The target is a bacterial NAD(P)-binding domain-containing protein, and the sequence used here may be one domain of it. Its site comprises a helical surface, a β-strand and adjoining loops, and the binder is a 121-residue nanobody.

Target sequence: MKIAVVAANGKAGKLITNEAVKRDYDVTAIVRHKNQTEASQVLQKDLYDLTAQDLKNFDIVVDAFGVWDPADMGLHESSLMHLADCLSATNTQLFVVGGGW

Starting nanobody: QVQLVESGGGSVQAGGSLRLSCAASGVTDGIDSMGWFRQAPGKQREFVAAIRWSDGTPYYADSVKGRFTITRDNAKNTMYLQMDSLKPEDTAVYYCNALIRIAPELYQLYWGQGTQVTVSS

The two are predicted to dock like this:
């Protein structure tokens, strides 16, 4: 099972990534800058530069960018749309981290 | 198993109307939101409309405001998109999606199979 965590250097991203490493999952941290997680596999790319080719071999993608809220489409609409488009022709599952409102 | 099934697509003349439906089955923990996206040939998938499930508050892309209306039937776990004053540029495959709660602070995005809408000039 191959897992990618998008925005892995964020608070939620680090928690998810480091727990997945602790459990011996095959996890890749996707980060904009230097990896701050315990993952040994890293893809350094901005979320909006990710392509279907970058993501095609993952079983699970976790979007740890932030809280999903349809009312605030400017914060999440383009990131959700971009990831969903990259994964639209695949069997990859997309999970989204959300806090309460 | 969560499944989303779209219906209501078809062909109409410009200025016509269509009503799309998206029914969610297999939902156990709750729906956070549902939405409509569309993809024309050779273009990126784009946002059309979304609805917050808790209170039915709608949201629209600027390109469809005043022409499209999103609603929901909470009892049937079904979302609708009424599309009026259709234009040829509305031609696309329309996909519904749903953000379904699977754990505290964790949601999974599900997509329907898509339904074709074709608007002739």
């Amino acid at each position: 099972m191959k897992i990618a965590v998008v925005a892995a250097n964020g608070k939620a991203g680090k928690l998810i990534t480091n727990e997945a490493v602790k459990r011996d999952y095959d996890v890749t941290a996707i980060v904009r800058h230097k990896n701050q997680t315990e993952a040994s596999q890293v893809l350094q790319k901005d979320l909006y530069d990710l392509t279907a080719q970058d993501l095609k071999n993952f079983d699970i993608v976790v979007d740890a960018f932030g809280v999903w809220d349809p009312a605030d489409m400017g914060l999440h609409e383009s990131s959700l749309m971009h990831l969903a488009d990259c994964l639209s022709a695949t069997n990859t599952q997309l999970f989204v981290v959300g806090g309460g409102w | 198993q969560v499944q989303l099934v779209e219906s209501g697509g078809g062909s109409v003349q410009a200025g016509g109307s269509l009503r799309l439906s998206c029914a969610a089955s297999g939902v156990t923990d709750g729906i956070d939101s549902m939405g409509w996206f569309r993809q024309a040939p050779g273009k990126q998938r784009e946002f059309v409309a979304a609805i917050r499930w808790s209170d039915g508050t709608p949201y629209y892309a600027d390109s469809v405001k005043g022409r499209f209306t999103i609603t929901r039937d909470n009892a049937k776990n079904t979302m609708y998109l009424q599309m009026d004053s259709l234009k040829p540029e509305d031609t696309a495959v329309y996909y519904c999606n749903a953000l379904i709660r699977i754990a505290p602070e964790l949601y999974q995005l599900y997509w329907g199979q898509g339904t074709q809408v074709t608007v002739s000039s």

All structures and binding effects described here are inferred by computation, and none is measured. Numbering runs sequentially along each chain rather than by an antibody scheme, and residues belong to the binder unless assigned to the target. Each variant is built on and compared with the parent, the best design up to that point.

Against the target, p.Glu105Tyr makes for a worse predicted binder. Both residues at this CDR3 position form a backbone hydrogen bond with target Gly98, so the ring replaces a charge without adding a contact. Nearby, Gln108 loses its hydrogen bond to target Gln93, which may contribute to the decline.

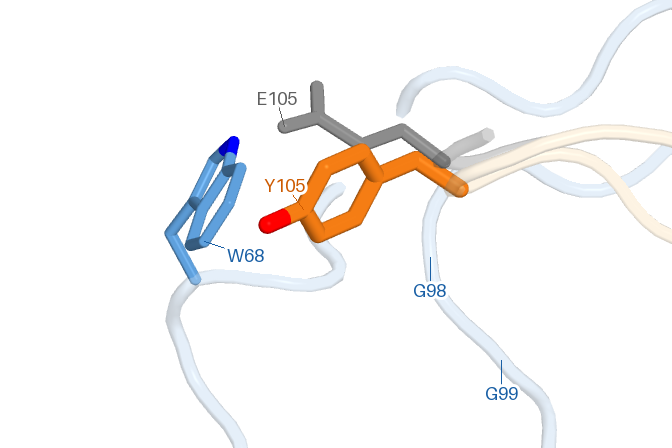
The p.Glu105Tyr edit beside target Trp68, Gly98 and Gly99, with the old side chain gray, the new one orange and target residues blue. Each close-up shows one of several predicted models, with close polar atoms joined by dashes; some don't hold up in repeat predictions, and the text doesn't count them.

For p.Ser33Ile, the predicted outcome is a gain of affinity. Serine at this CDR1 position has no persistent contact, whereas isoleucine rests against target Glu77, probably using the nonpolar stem of that side chain. Neighbouring Asp32 gains contact with target Trp68 and His76 and hydrogen-bonds to the histidine, while Tyr107 leaves target Gly98. This variant becomes the parent.

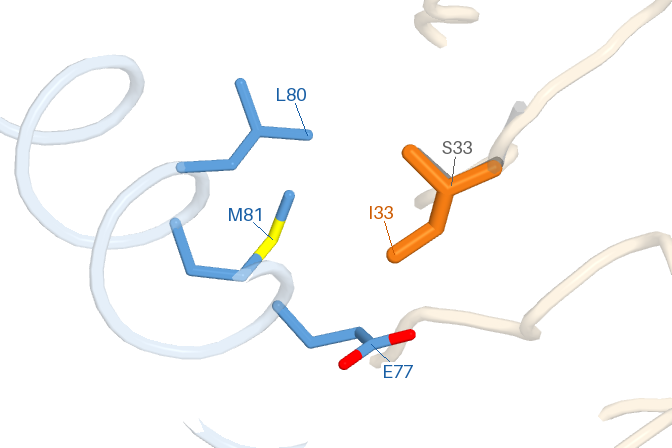
The p.Ser33Ile edit near target Glu77, Leu80 and Met81, with the old binder laid onto the new pose.

Modelled binding, given p.Leu106Lys, drops sharply. Leu106 in CDR3 lies against Phe95 of the target strand, and with lysine the binder has no reliable placement. A charged group is presumably a poor partner for this aromatic surface.

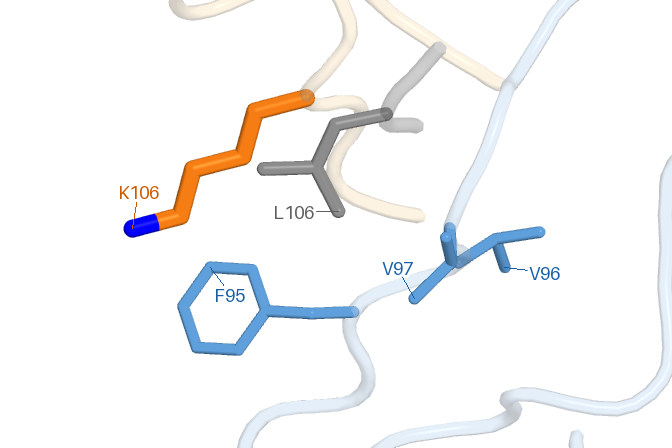
The p.Leu106Lys edit beside target Phe95, Val96 and Val97.

The edit p.Ala103Ser makes for an essentially unchanged binder in the prediction. Neither residue at this CDR3 position holds a contact with the target. Elsewhere, Leu106 reaches target Val97 and Tyr107 regains target Gly98, while Asp32 loses its packing against target His76. With no clear benefit, the parent keeps alanine.

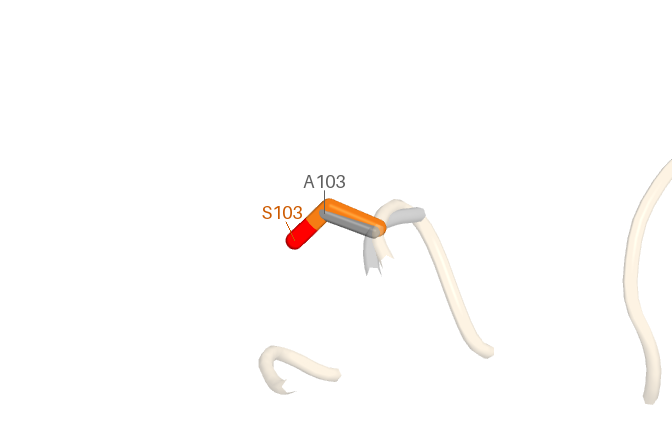
The p.Ala103Ser edit, with no target residue close enough to be drawn.

For p.Tyr107Val, the computed outcome is a large loss of affinity. Tyr107 in CDR3 touches target Trp68 and pairs its backbone with target Val96, but the valine variant yields no dependable model of the complex. A short side chain that branches close to the backbone may fill this space poorly.

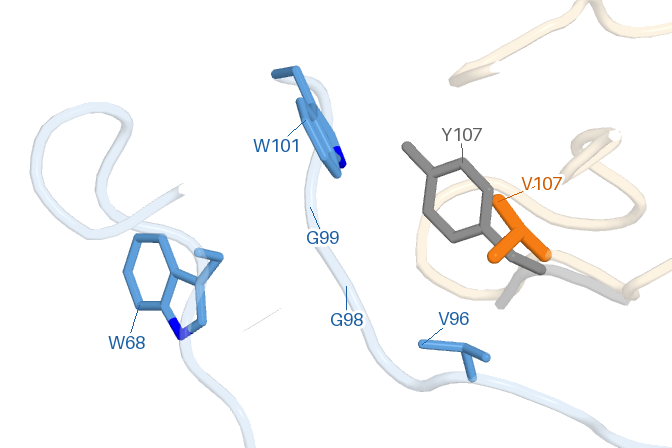
The p.Tyr107Val edit near target Trp68, Val96 and Trp101.

Expected binding, given p.Leu109Tyr, drops steeply. Tyrosine preserves this CDR3 residue's contacts with target Ala84 and Leu94, including the backbone bond to the latter, and also reaches target Leu80. However, the binder shifts: Asp32 leaves target Trp68 and His76, and both Asp32 and Ile33 engage target Trp101. The larger ring seems to fit only by displacing the binder, so an added contact need not be a benefit.

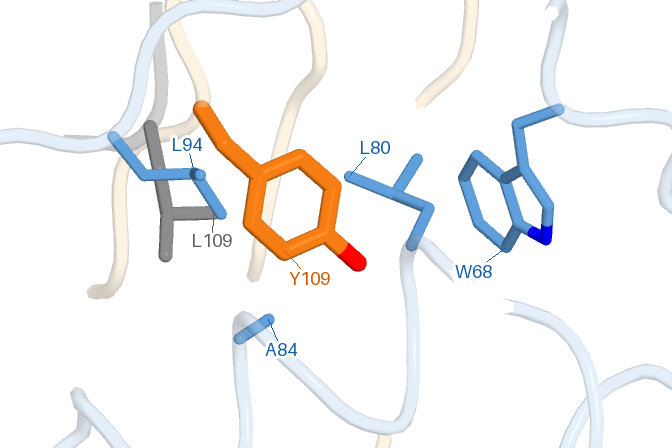
The p.Leu109Tyr edit among target Leu80, Ala84 and Leu94.

Against the target, p.Leu99Val + p.Tyr107Val makes for a far worse predicted binder. In the parent, Leu99 of CDR3 bridges target Leu80 on the helix and target Val96 on the strand, and Tyr107 meets target Trp68. With both shortened, the binder's position is uncertain. Val107 alone has a similar effect, so the cost of Val99 cannot be separated.

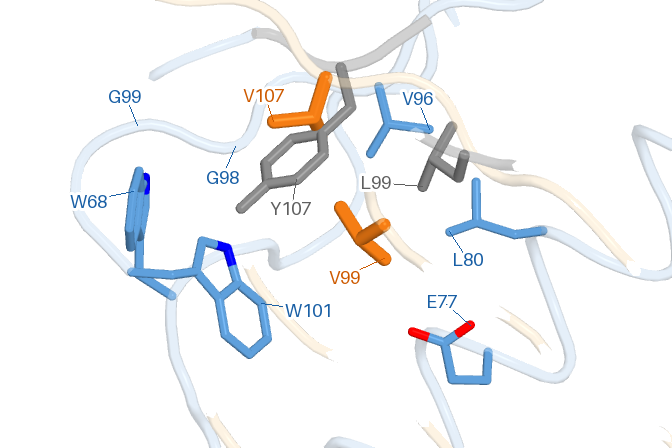
The p.Leu99Val + p.Tyr107Val edits near target Trp68, Leu80 and Val96.

For p.Asp32Glu, the predicted outcome is a large loss of affinity. Aspartate sits against target Trp68 and His76 and hydrogen-bonds to the latter, whereas glutamate keeps no stable contact. The salt bridge from Arg52 to target Glu77 also disappears, as does the contact of framework Phe37 with target Ala84. Because the charge is conserved, the extra methylene probably misplaces the carboxylate.

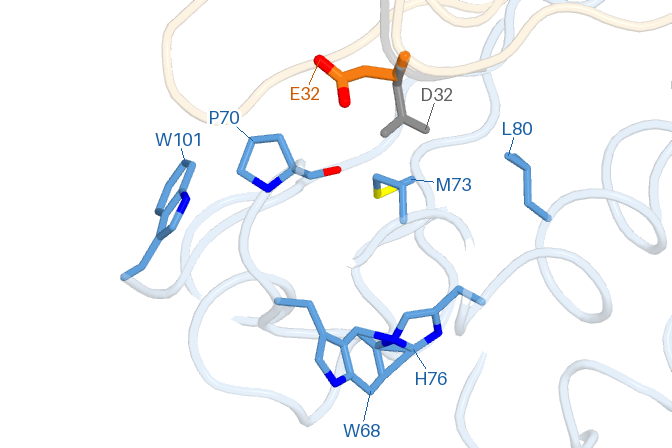
The p.Asp32Glu edit near target Trp68, Met73 and His76.

Computed binding, given p.Ile102Asp, falls sharply. Ile102 in CDR3 leans on target Phe95, which aspartate only grazes. Packing is also lost between Asp32 and target His76, and between Phe37 and target Ala84 and Asp85. As at position 106, a charge appears unable to replace a hydrocarbon beside this phenyl ring.

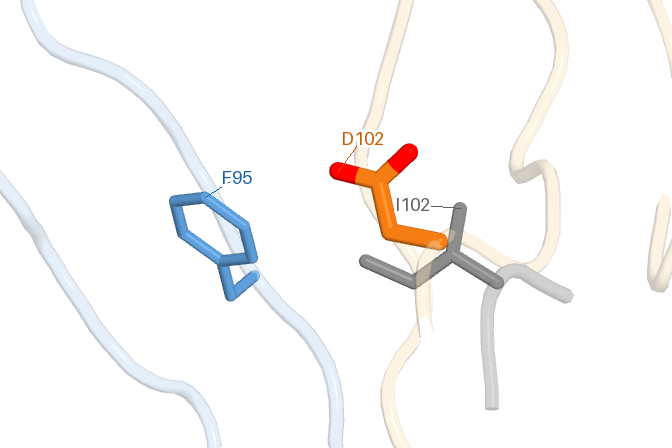
The p.Ile102Asp edit beside target Phe95.

The pair p.Ile102Tyr + p.Tyr107Lys makes for a much worse modelled binder. Tyr102 still meets target Phe95, and Lys107 keeps the backbone bond to target Val96 but lacks the contact with target Trp68. The binder moves, and Asp32 separates from target Trp68 and His76. Either the added bulk or the new charge could be responsible.

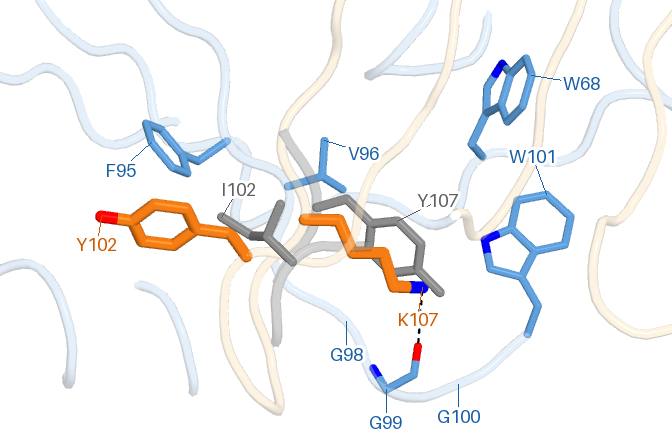
The p.Ile102Tyr + p.Tyr107Lys edits near target Trp68, Phe95 and Val96.

For p.Ala50Val + p.Tyr107Asp, the expected outcome is a large loss of affinity. Position 50 in CDR2 trades a marginal contact with target Met81 for an equally marginal one with target Glu77. Asp107 retains the backbone pairing but gives up target Trp68. Asp32 leaves target Trp68 and His76 and, along with Ile33 and Leu99, meets target Trp101. This variant alone cannot apportion the loss.

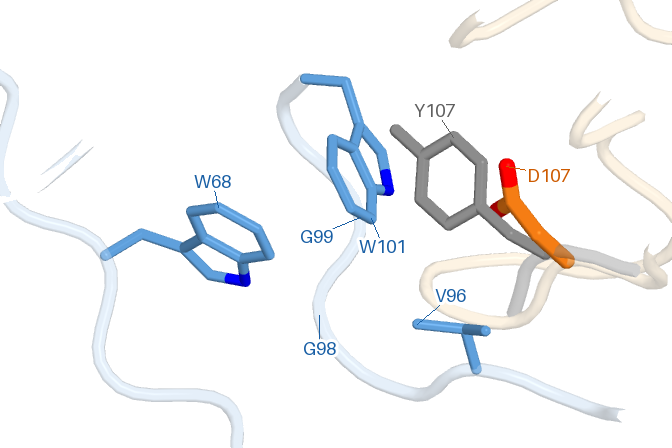
The p.Tyr107Asp edit of this pair, near target Trp68, Val96 and Trp101.

Predicted binding, given p.Leu106Ile, drops greatly. Both isomers touch target Phe95, so the local contacts do not explain the result. Further away, Asp32 loses packing against target Trp68 and His76, and Phe37 against target Ala84, suggesting that side-chain shape here influences how the whole binder sits.

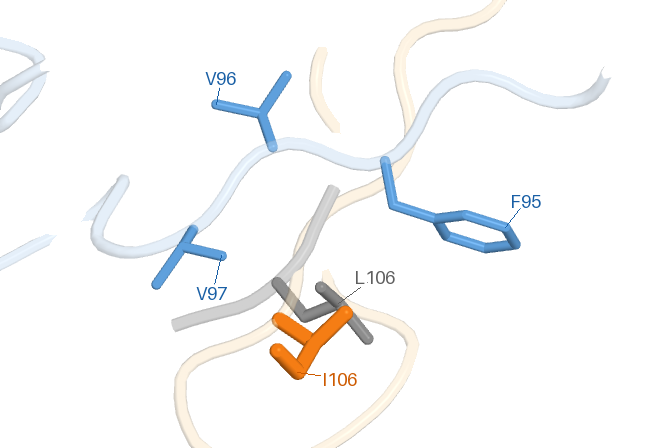
The p.Leu106Ile edit beside target Phe95, Val96 and Val97.

On its own, p.Tyr107Asp makes for a worse predicted binder. Aspartate keeps the backbone bond to target Val96 and exchanges packing against target Trp68 for a hydrogen bond to target Trp101. The binder shifts, again taking Asp32 from target Trp68 and His76. The decline is smaller than with p.Ala50Val included, which implies that Val50 adds a cost in that background.

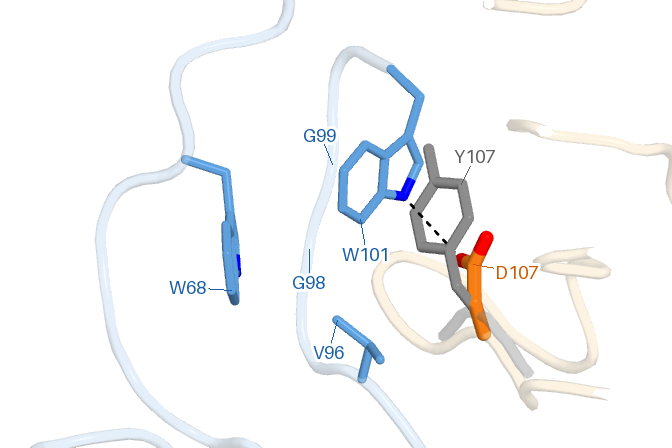
The single p.Tyr107Asp edit near target Trp68, Val96 and Trp101.

For p.Leu99Phe + p.Tyr107Leu, the computed outcome is a gain of affinity. Phe99 retains target Leu80 and Val96 and extends to target Met81, Ala84 and Leu94, plausibly filling the nonpolar space between helix and strand. Leu107 keeps the backbone bond and packs against target Val96 in place of target Trp68. Ile33, Leu106 and Trp111 also gain contacts, although Asp32 loses target Trp68. Neither edit is tested alone, so the credit belongs to the pair, and both join Ile33 in the new parent.

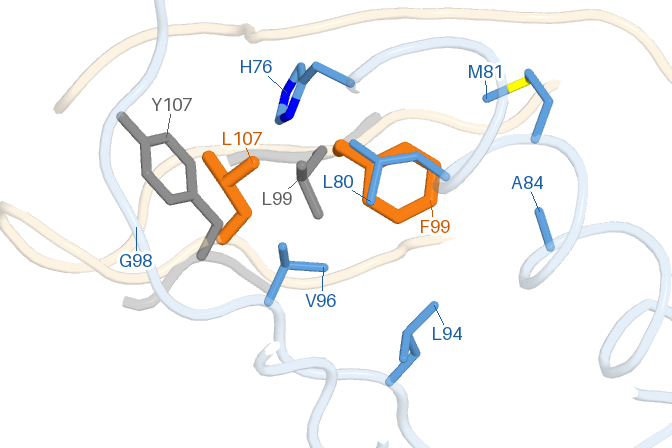
The p.Leu99Phe + p.Tyr107Leu edits among target Leu80, Met81, Ala84, Leu94 and Val96.

Modelled binding, given p.Phe99Pro, drops steeply. The ring spanning the target's helix and strand is removed, and the binder can no longer be placed with confidence. Proline offers much less surface and restricts the backbone, which may also distort CDR3.

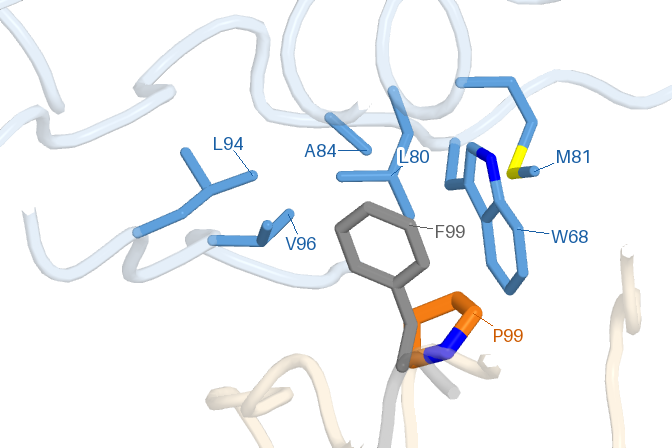
The p.Phe99Pro edit among target Leu80, Met81, Ala84, Leu94 and Val96.

Against the target, p.Asn97Phe + p.Leu109Gly makes for a far worse predicted binder. Asn97 in CDR3 only brushes target Met81 and Ala84, while phenylalanine settles against the alanine. Gly109 retains the backbone bond to target Leu94 but loses the packing against target Ala84 and Leu94. Trp111 gains target Leu87 and Leu94, and Phe99 loses target Met81. A cavity at 109 or crowding at 97 could each contribute.

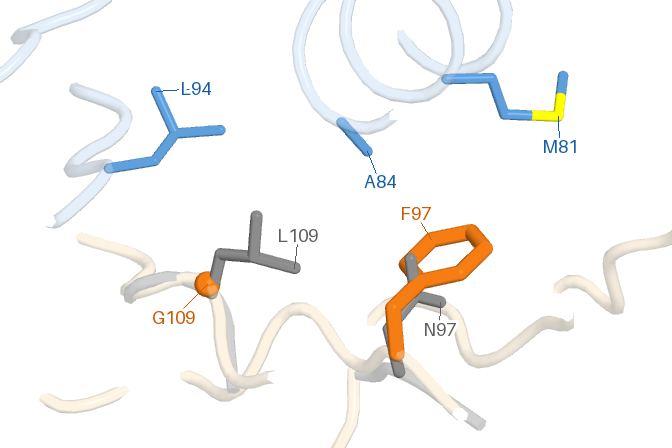
The p.Asn97Phe + p.Leu109Gly edits near target Met81, Ala84 and Leu94.

For p.Ala50His, the predicted outcome is a large gain of affinity. In this parent, alanine contacts only target Met81, whereas histidine lies against both target Glu77 and Met81, a helical turn apart. Its flat, polar ring may suit this partly charged surface in a way the shorter, branched valine does not. The gain comes even though Phe37, Phe47 and Tyr59 lose contact with target Ala84, Met81 and Glu77, respectively. The edit is kept.

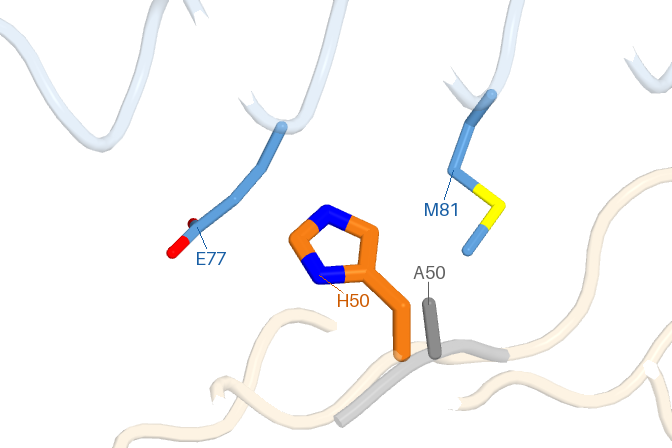
The p.Ala50His edit beside target Glu77 and Met81.

The best design overall carries p.Ser33Ile + p.Ala50His + p.Leu99Phe + p.Tyr107Leu. It is predicted to bind far better than the starting nanobody, and its interface is modelled with confidence.

Final nanobody: QVQLVESGGGSVQAGGSLRLSCAASGVTDGIDIMGWFRQAPGKQREFVAHIRWSDGTPYYADSVKGRFTITRDNAKNTMYLQMDSLKPEDTAVYYCNAFIRIAPELLQLYWGQGTQVTVSS

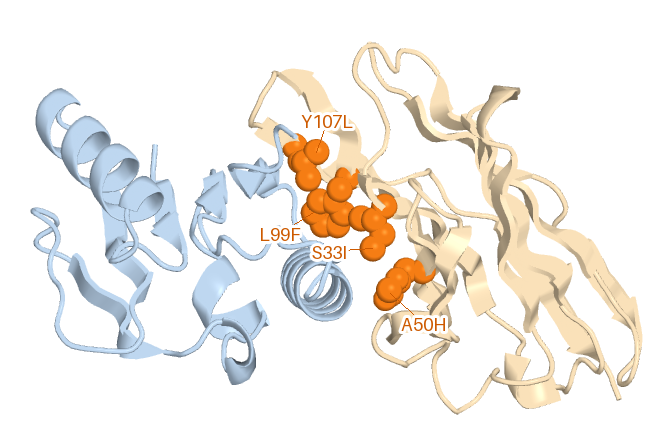
The final complex, with the target pale blue, the binder pale orange and side chains that differ from the start as orange spheres.

The predictions favor a binder whose CDR3 runs along the target strand, with the backbones of residues 105, 107 and 109 bonded to target Gly98, Val96 and Leu94. They favor nonpolar side chains around this pairing: Ile102 and Leu106 against target Phe95, Leu109 against target Ala84 and Leu94, and aromatic Phe99, together with Leu107, between helix and strand. On the helical surface, they favor a short Asp32 bonded to target His76, and Ile33 and His50 across target Glu77 and Met81. The Arg52 salt bridge and framework Phe37, Arg45 and Trp111 complete this face, though these positions are not varied.

The predictions disfavor charge at 102, 106 or 107, valine at 107, proline at 99, and tyrosine at 105 or 109. They also weigh against glutamate at 32 and isoleucine at 106, where length and branching appear to matter even when the chemistry is conserved.